# Tuning a nanobody against the toxin RelE

A phenylalanine stands between two valines on a strand of the addiction module toxin RelE from Bacteroidota. That strand and a neighbouring helical surface form the site for this nanobody. Every structure and outcome here is computed: a plausible estimate of binding, never a measurement.

Target sequence: MSYNVFVVPQFKKELKKLAKKYPSIKDDFTAFIKTIELNPKQGISLGNNCYKVRIAIQSKGKGKRGGARIITHFLVDKATVFLLSIYDKSSKNNLSKQELIELLKDIPD

Starting nanobody: QVQLVESGGALVQPGGSLRLSCAASGFTFSESQFRWYRQAPGKEREWVAGMILQVDVPSYEDSVKGRFTISRDDARNTVYLQMNSLKPEDTAVYYCNVGRYNSYWGQGTQVTVSS

A model of the two together, with the target as the first chain:
Amino acid sequence: MSYNVFVVPQFKKELKKLAKKYPSIKDDFTAFIKTIELNPKQGISLGNNCYKVRIAIQSKGKGKRGGARIITHFLVDKATVFLLSIYDKSSKNNLSKQELIELLKDIPD
Amino acid sequence: QVQLVESGGALVQPGGSLRLSCAASGFTFSESQFRWYRQAPGKEREWVAGMILQVDVPSYEDSVKGRFTISRDDARNTVYLQMNSLKPEDTAVYYCNVGRYNSYWGQGTQVTVSS
């Protein structure tokens, strides 16, 4: 079963910012999309059907551990994975609980 | 009401090109994820290409990568599939799909690649 992907406004802004910094980021994101459409629960669970997925940034050369993080939310009854945030590990350590709560406000009820 | 109408299917020779169109209405075009599928006789429907319009990100099944290109025209609420270097194996009914909370399909357009 192939799941739908929905990008929230904050994710779109963050992806554009990373694309200016890292030439490979659109290719890296495309590779991620192929996997998340088939496996919406990949990554480390953050609760509330949210996950943190590590992806490599090829132009950064640091592998998955030194690459980007994608915060997802999966709604099974809507067959949809919401992409909430993407950030470079070097620019942010961890997502706080409050930040996660704010991100969830962008998801339709 | 969501409506998808495919067009552009034809009979072409191997090595030829076609451009398929998927005209859309009844939803917010730019916030959608579009997909092209195909179904050959006696086979299951298979994914071919897709585009997340919100971020303008295309993706392709390996066997069509480099030959097929998905694109969009927001003024006409239309998604295209440009198919180059066509092979007999590409013969199928091609379907447009938009993925929201429900799955919506067009009627299909026949592509036949034969001498």

Residues are numbered sequentially along each chain, not by an antibody scheme. Each round makes one mutation in the running best nanobody.

## Round 1: E31W

Binder E31, in CDR1, grazes the target's strand phenylalanine, F6. What does tryptophan do here?

Predicted affinity decreases, and the starting design stays. No reliable pose emerges, so poor accommodation of the large ring is only a guess.

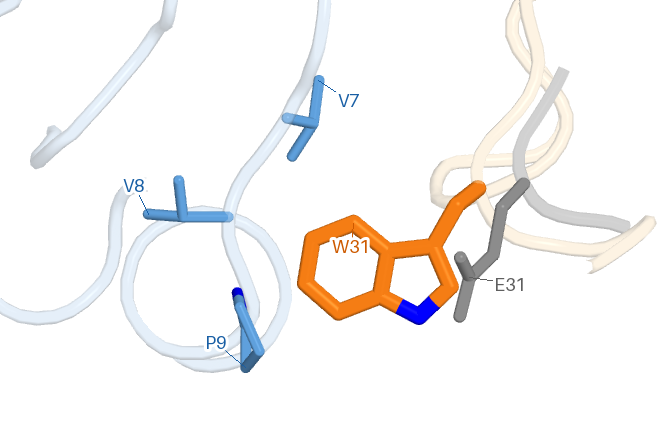
E31W near target V7, V8 and P9, with the old side chain gray, the new one orange and target residues blue. In every panel, a dashed line is a polar contact in that particular model; the description keeps to bonds found in a majority of the models.

## Round 2: I52L

In CDR2, I52 rests against target V5 and I33. Does its isomer leucine behave differently?

The modelled interface improves, and I52L is kept. Leucine meets target V5, V7 and F29, while binder K65 no longer sits near the like-charged target K34. Branching farther from the backbone may suit this hydrophobic patch.

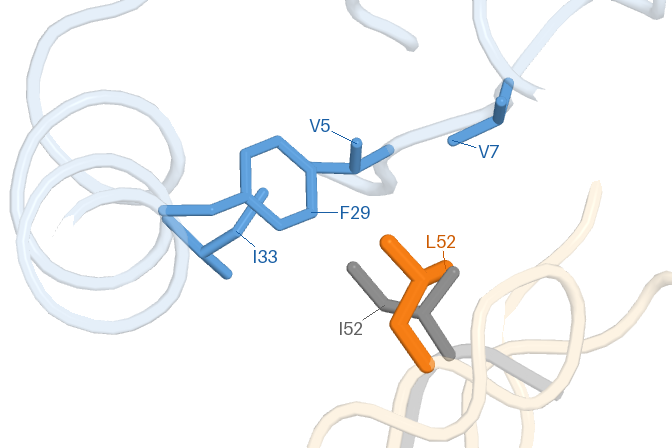
I52L with target V5, V7, F29 and I33.

## Round 3: Q54D

Q54 in CDR2 lies against target F6 and V7, hydrogen-bonds to the V7 backbone, and bonds to target K12 through its own backbone. How does aspartate compare?

By the model, the variant is far less likely to bind, and Q54 stays. Its pose is uncertain, but aspartate is shorter and its side chain cannot donate a hydrogen bond, which probably breaks the link to the strand.

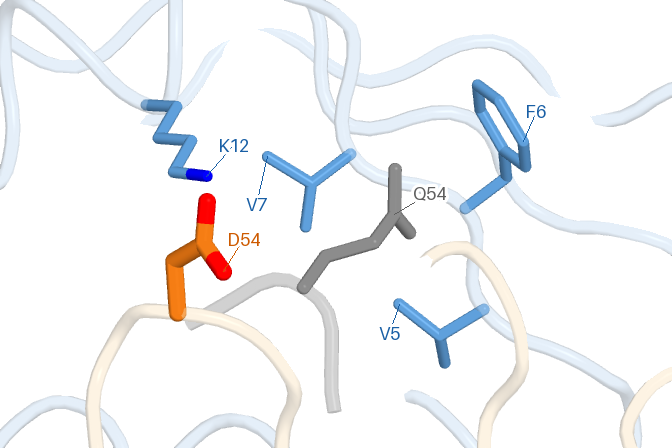
Q54D laid onto the earlier pose, with target V5, F6, V7 and K12.

## Round 4: D56Y

D56, also in CDR2, just brushes target K26. What follows when it becomes tyrosine?

Predicted affinity decreases sharply, so D56 remains. The variant cannot be placed reliably; aspartate may support the loop's turn or complement the nearby lysine's charge.

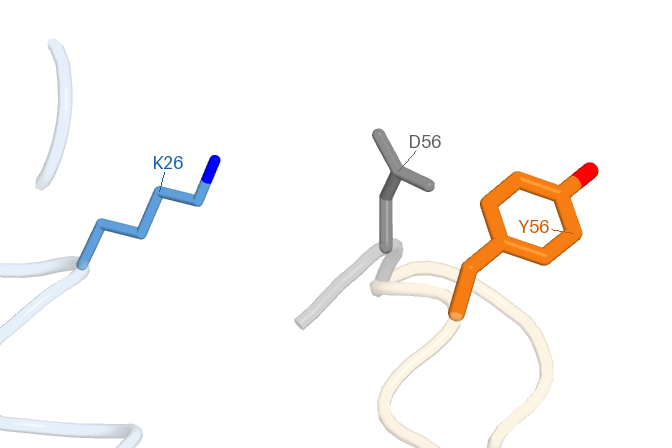
D56Y beside target K26.

## Round 5: V55Y

CDR2's V55 nestles among target V7, K12 and L15. How does tyrosine fare there?

The modelled interface deteriorates severely, and valine is retained. There is no dependable pose to inspect, though a spot that fits valine plausibly lacks room for a ring.

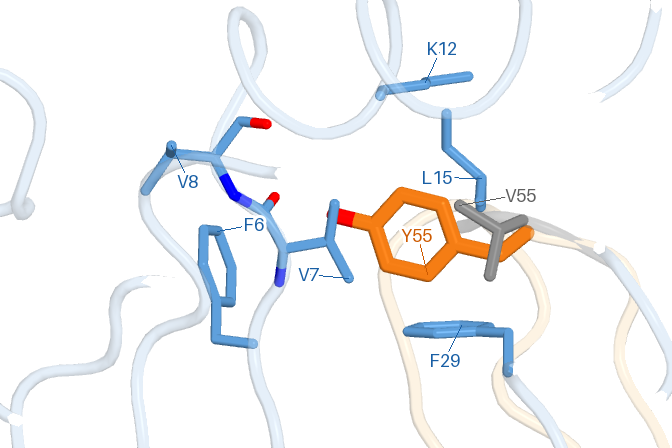
V55Y laid onto the earlier pose, with target residues including V7, K12, L15 and F29.

## Round 6: R35L

R35 in CDR1 hydrogen-bonds to the backbone of target Y3. What if leucine takes its place?

Binding becomes far less likely by the model, so arginine stays. The prediction settles on no clear pose. Leucine presumably lacks the reach and hydrogen-bond donors this position needs.

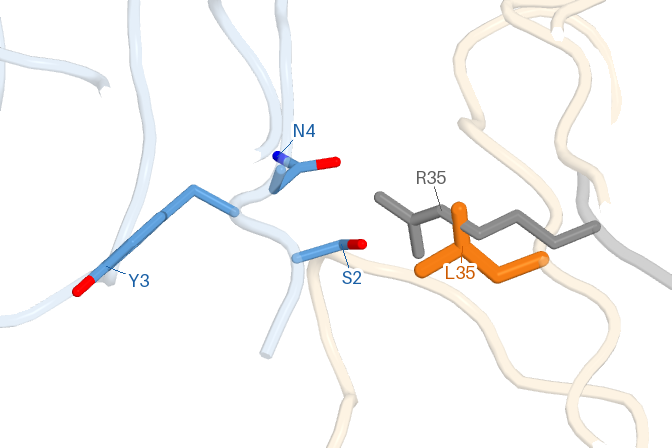
R35L with target S2, Y3 and N4.

## Round 7: E31R

Binder E31 still only skims target F6. What does reversing its charge with arginine do?

Predicted affinity decreases steeply, and the mutation is dropped. With no trustworthy pose, both the longer side chain and its positive charge remain possible causes.

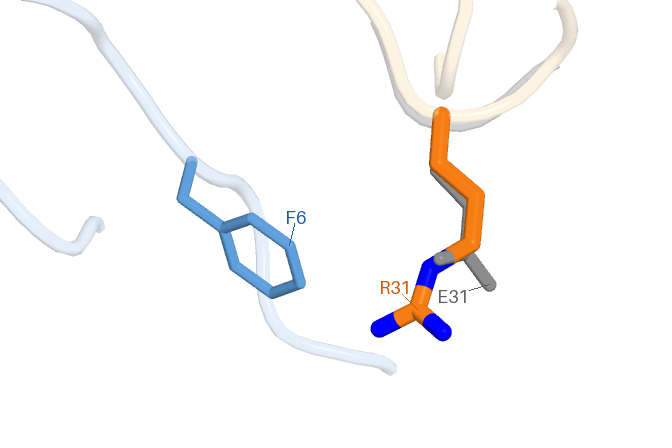
E31R beside target F6.

## Round 8: P58A

P58 in CDR2 makes glancing contact with target T30. Does a change to alanine matter?

The model finds this variant more likely to bind, and it becomes the running best. Alanine touches T30 just as lightly, and binder L52 loses contact with target F29. The contacts do not explain the gain; removing proline's constraint may relax the backbone.

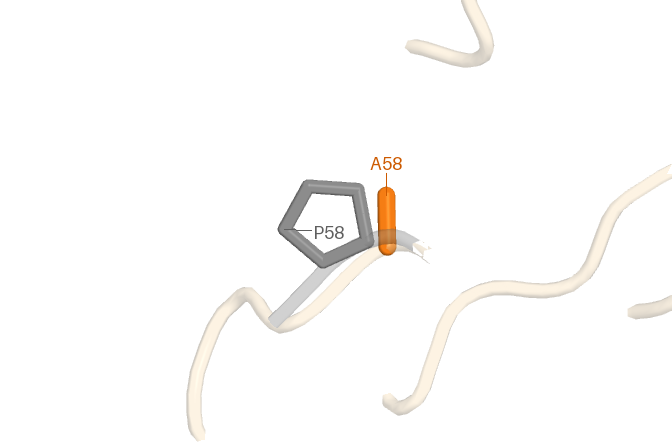
P58A, with no target residue close enough to draw.

## Round 9: E31L

In the running best, E31 now lies against target F6. How does leucine compare?

Predicted affinity is about unchanged, so E31 stays. Leucine only grazes F6. The negative charge seems dispensable, suggesting that size contributes to the tryptophan and arginine results.

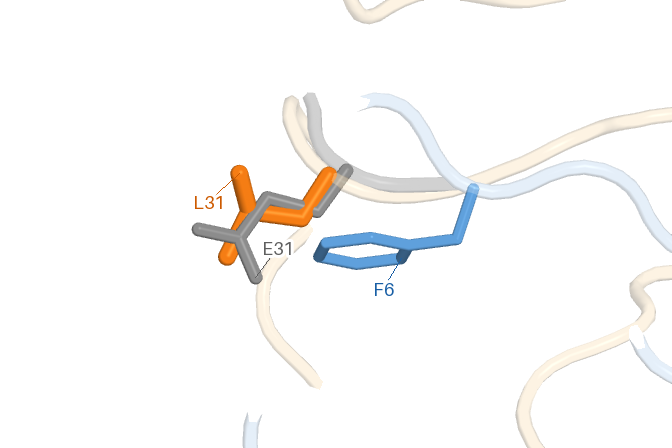
E31L beside target F6.

## Round 10: S32G

S32 in CDR1 has no consistent contact with the target. What happens with glycine?

The modelled interface improves, and S32G is carried forward. Glycine makes no consistent contact either, but other residues shift. Binder L52 regains target F29, V55 gains packing against target K12, and the Y101 backbone bonds to target N4. Meanwhile, binder R35, L52 and S59 lose contacts with target Y3, V5 and K34, respectively. Added flexibility may let the loops settle differently.

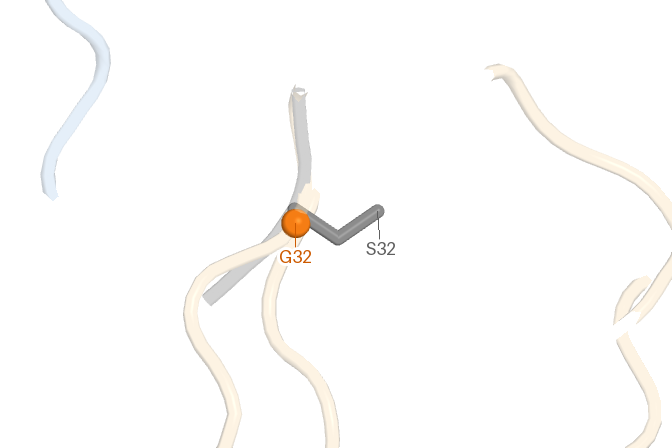
S32G, with no target residue near enough to show.

## Round 11: R35G

Binder R35 now hydrogen-bonds to target N4. What comes of removing its side chain?

Predicted affinity decreases greatly, and R35 stays. Glycine makes no lasting target contact, and the backbone of binder N102 also loses its bond to N4. As with leucine, the likely problem is the missing long, polar side chain.

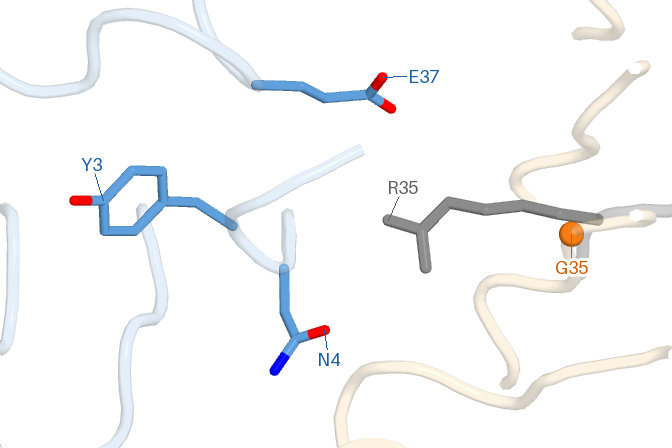
R35G with target Y3, N4 and E37.

## Round 12: Y101A

Y101 in CDR3 leans on target K78 and F82, and its backbone bonds to target N4. How does alanine perform?

The modelled interface deteriorates, so tyrosine remains. Alanine keeps only the K78 contact. Elsewhere, CDR2 loses some packing, hydrogen bonds to target Y3 and N4 rearrange, and binder K65 again approaches target K34. The ring probably helps steady the whole pose.

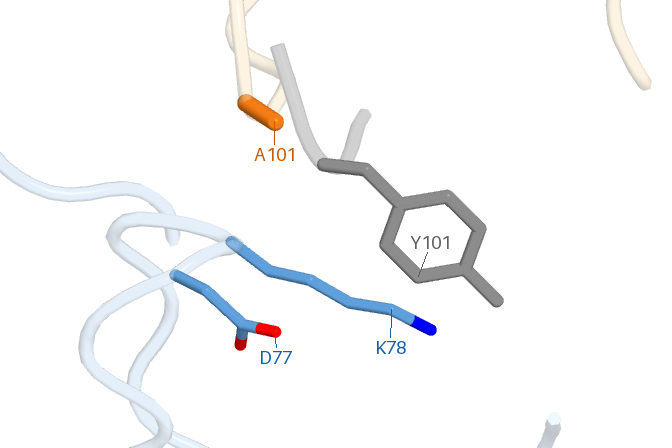
Y101A with target D77 and K78, the old binder laid onto the new pose.

## Round 13: S59F

S59 in CDR2 lightly touches T30 and K34 on the target helix. What does phenylalanine bring?

The design is far less likely to bind, by the model, and is set aside. The ring contacts target T30, I33 and K34, and binder R35 regains target Y3, but binder L52, V55 and Y101 each lose a contact. Bulk here may lever the nanobody out of position.

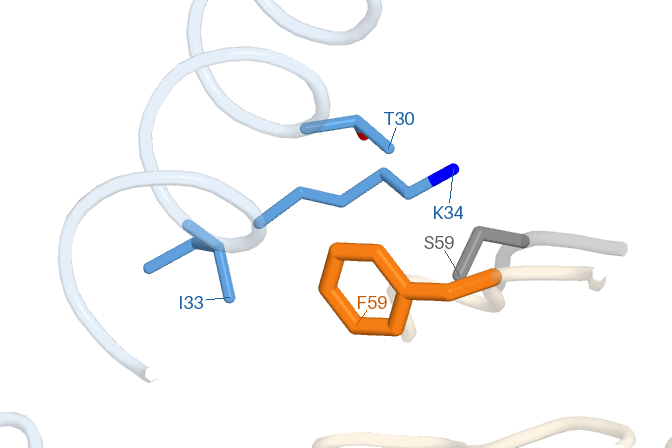
S59F with target T30, I33 and K34.

## Round 14: R100Y

CDR3's R100 has only marginal contact with target N4. What changes with tyrosine?

Predicted affinity increases, making this the running best. Y100 is equally peripheral, but neighbouring Y101 trades target K78 for packing against F6 and a bond from its own backbone to target T80. Binder R35 regains the target Y3 backbone, while V55 and V57 leave target F29. The benefit seems indirect, perhaps through repositioning CDR3.

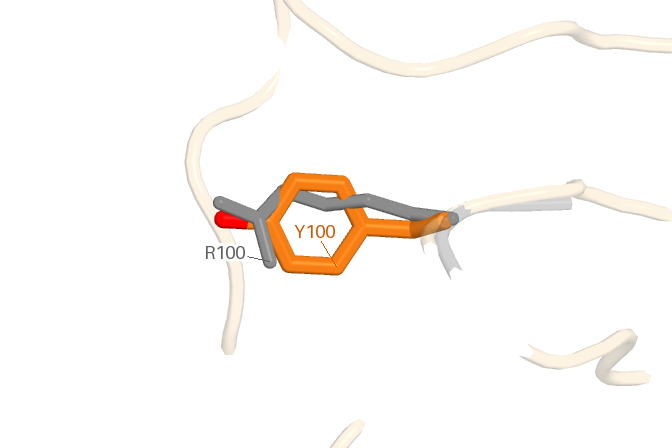
R100Y, with no target residue within drawing range.

## Round 15: L52F

Binder L52 sits against target F29. How does phenylalanine fit there?

The modelled interface deteriorates badly, and leucine stays. F52 reaches target V5, V7, F29 and I33, yet binder Q33 loses its packing against V5 and R35 its bond to target Y3. The ring probably displaces CDR1 from the strand.

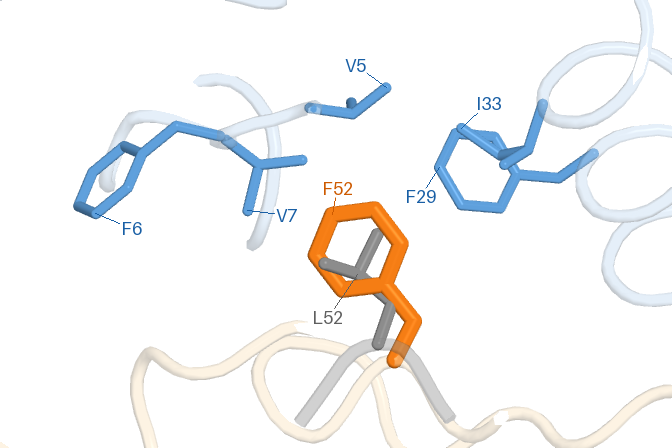
L52F with target V5, F6, V7, F29 and I33.

## Round 16: S59G

Binder S59 now brushes only target T30. Does glycine make a difference?

By the model, binding is about as likely as before, so serine stays. Glycine also brushes T30, and binder V55 and V57 regain target F29. The serine hydroxyl appears to contribute little.

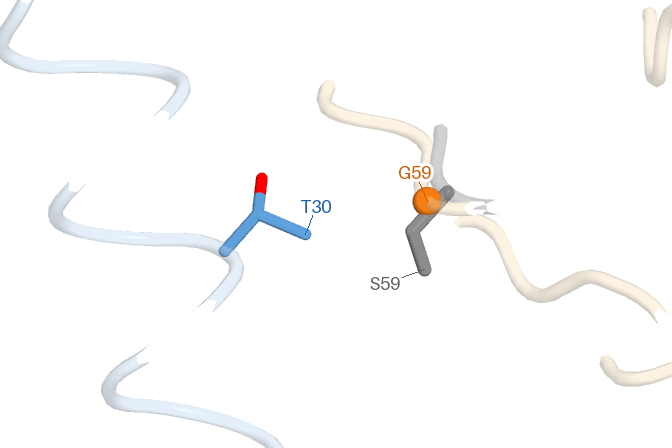
S59G beside target T30.

## The design with I52L, P58A, S32G and R100Y

The overall best carries these four mutations and is far more likely to bind than the start, by the model. Its interface is predicted with confidence.

Final sequence: QVQLVESGGALVQPGGSLRLSCAASGFTFSEGQFRWYRQAPGKEREWVAGMLLQVDVASYEDSVKGRFTISRDDARNTVYLQMNSLKPEDTAVYYCNVGYYNSYWGQGTQVTVSS

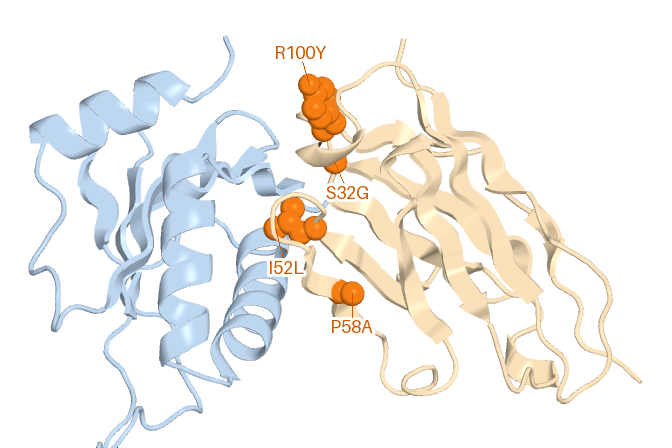
The final complex, target pale blue and binder pale orange, with side chains that differ from the start as orange spheres.

## What this target wants from a binder

The predictions favor polar side chains along the target strand. Binder Q54 bonds to the target V7 backbone, while R35 bonds to target Y3 and N4 and forms a salt bridge with E37. Binder Q33, N102 and S103 add hydrogen bonds, though no mutation tests them.

For packing, they favor modest aliphatic residues in CDR2: L52 against target F29, and V55 against target V7, K12 and L15. In CDR3, aromatic Y101 covers target F6, F82 and P108. Binder G32, A58 and Y100 seem to help indirectly, and D56 is worth keeping despite its minimal contact.

The predictions argue against shortening binder R35, Q54 or Y101, placing very large residues at position 31, or adding aromatic rings at 52, 55, 56 or 59. At 52 and 59, a ring touches more of the target while predicted affinity falls.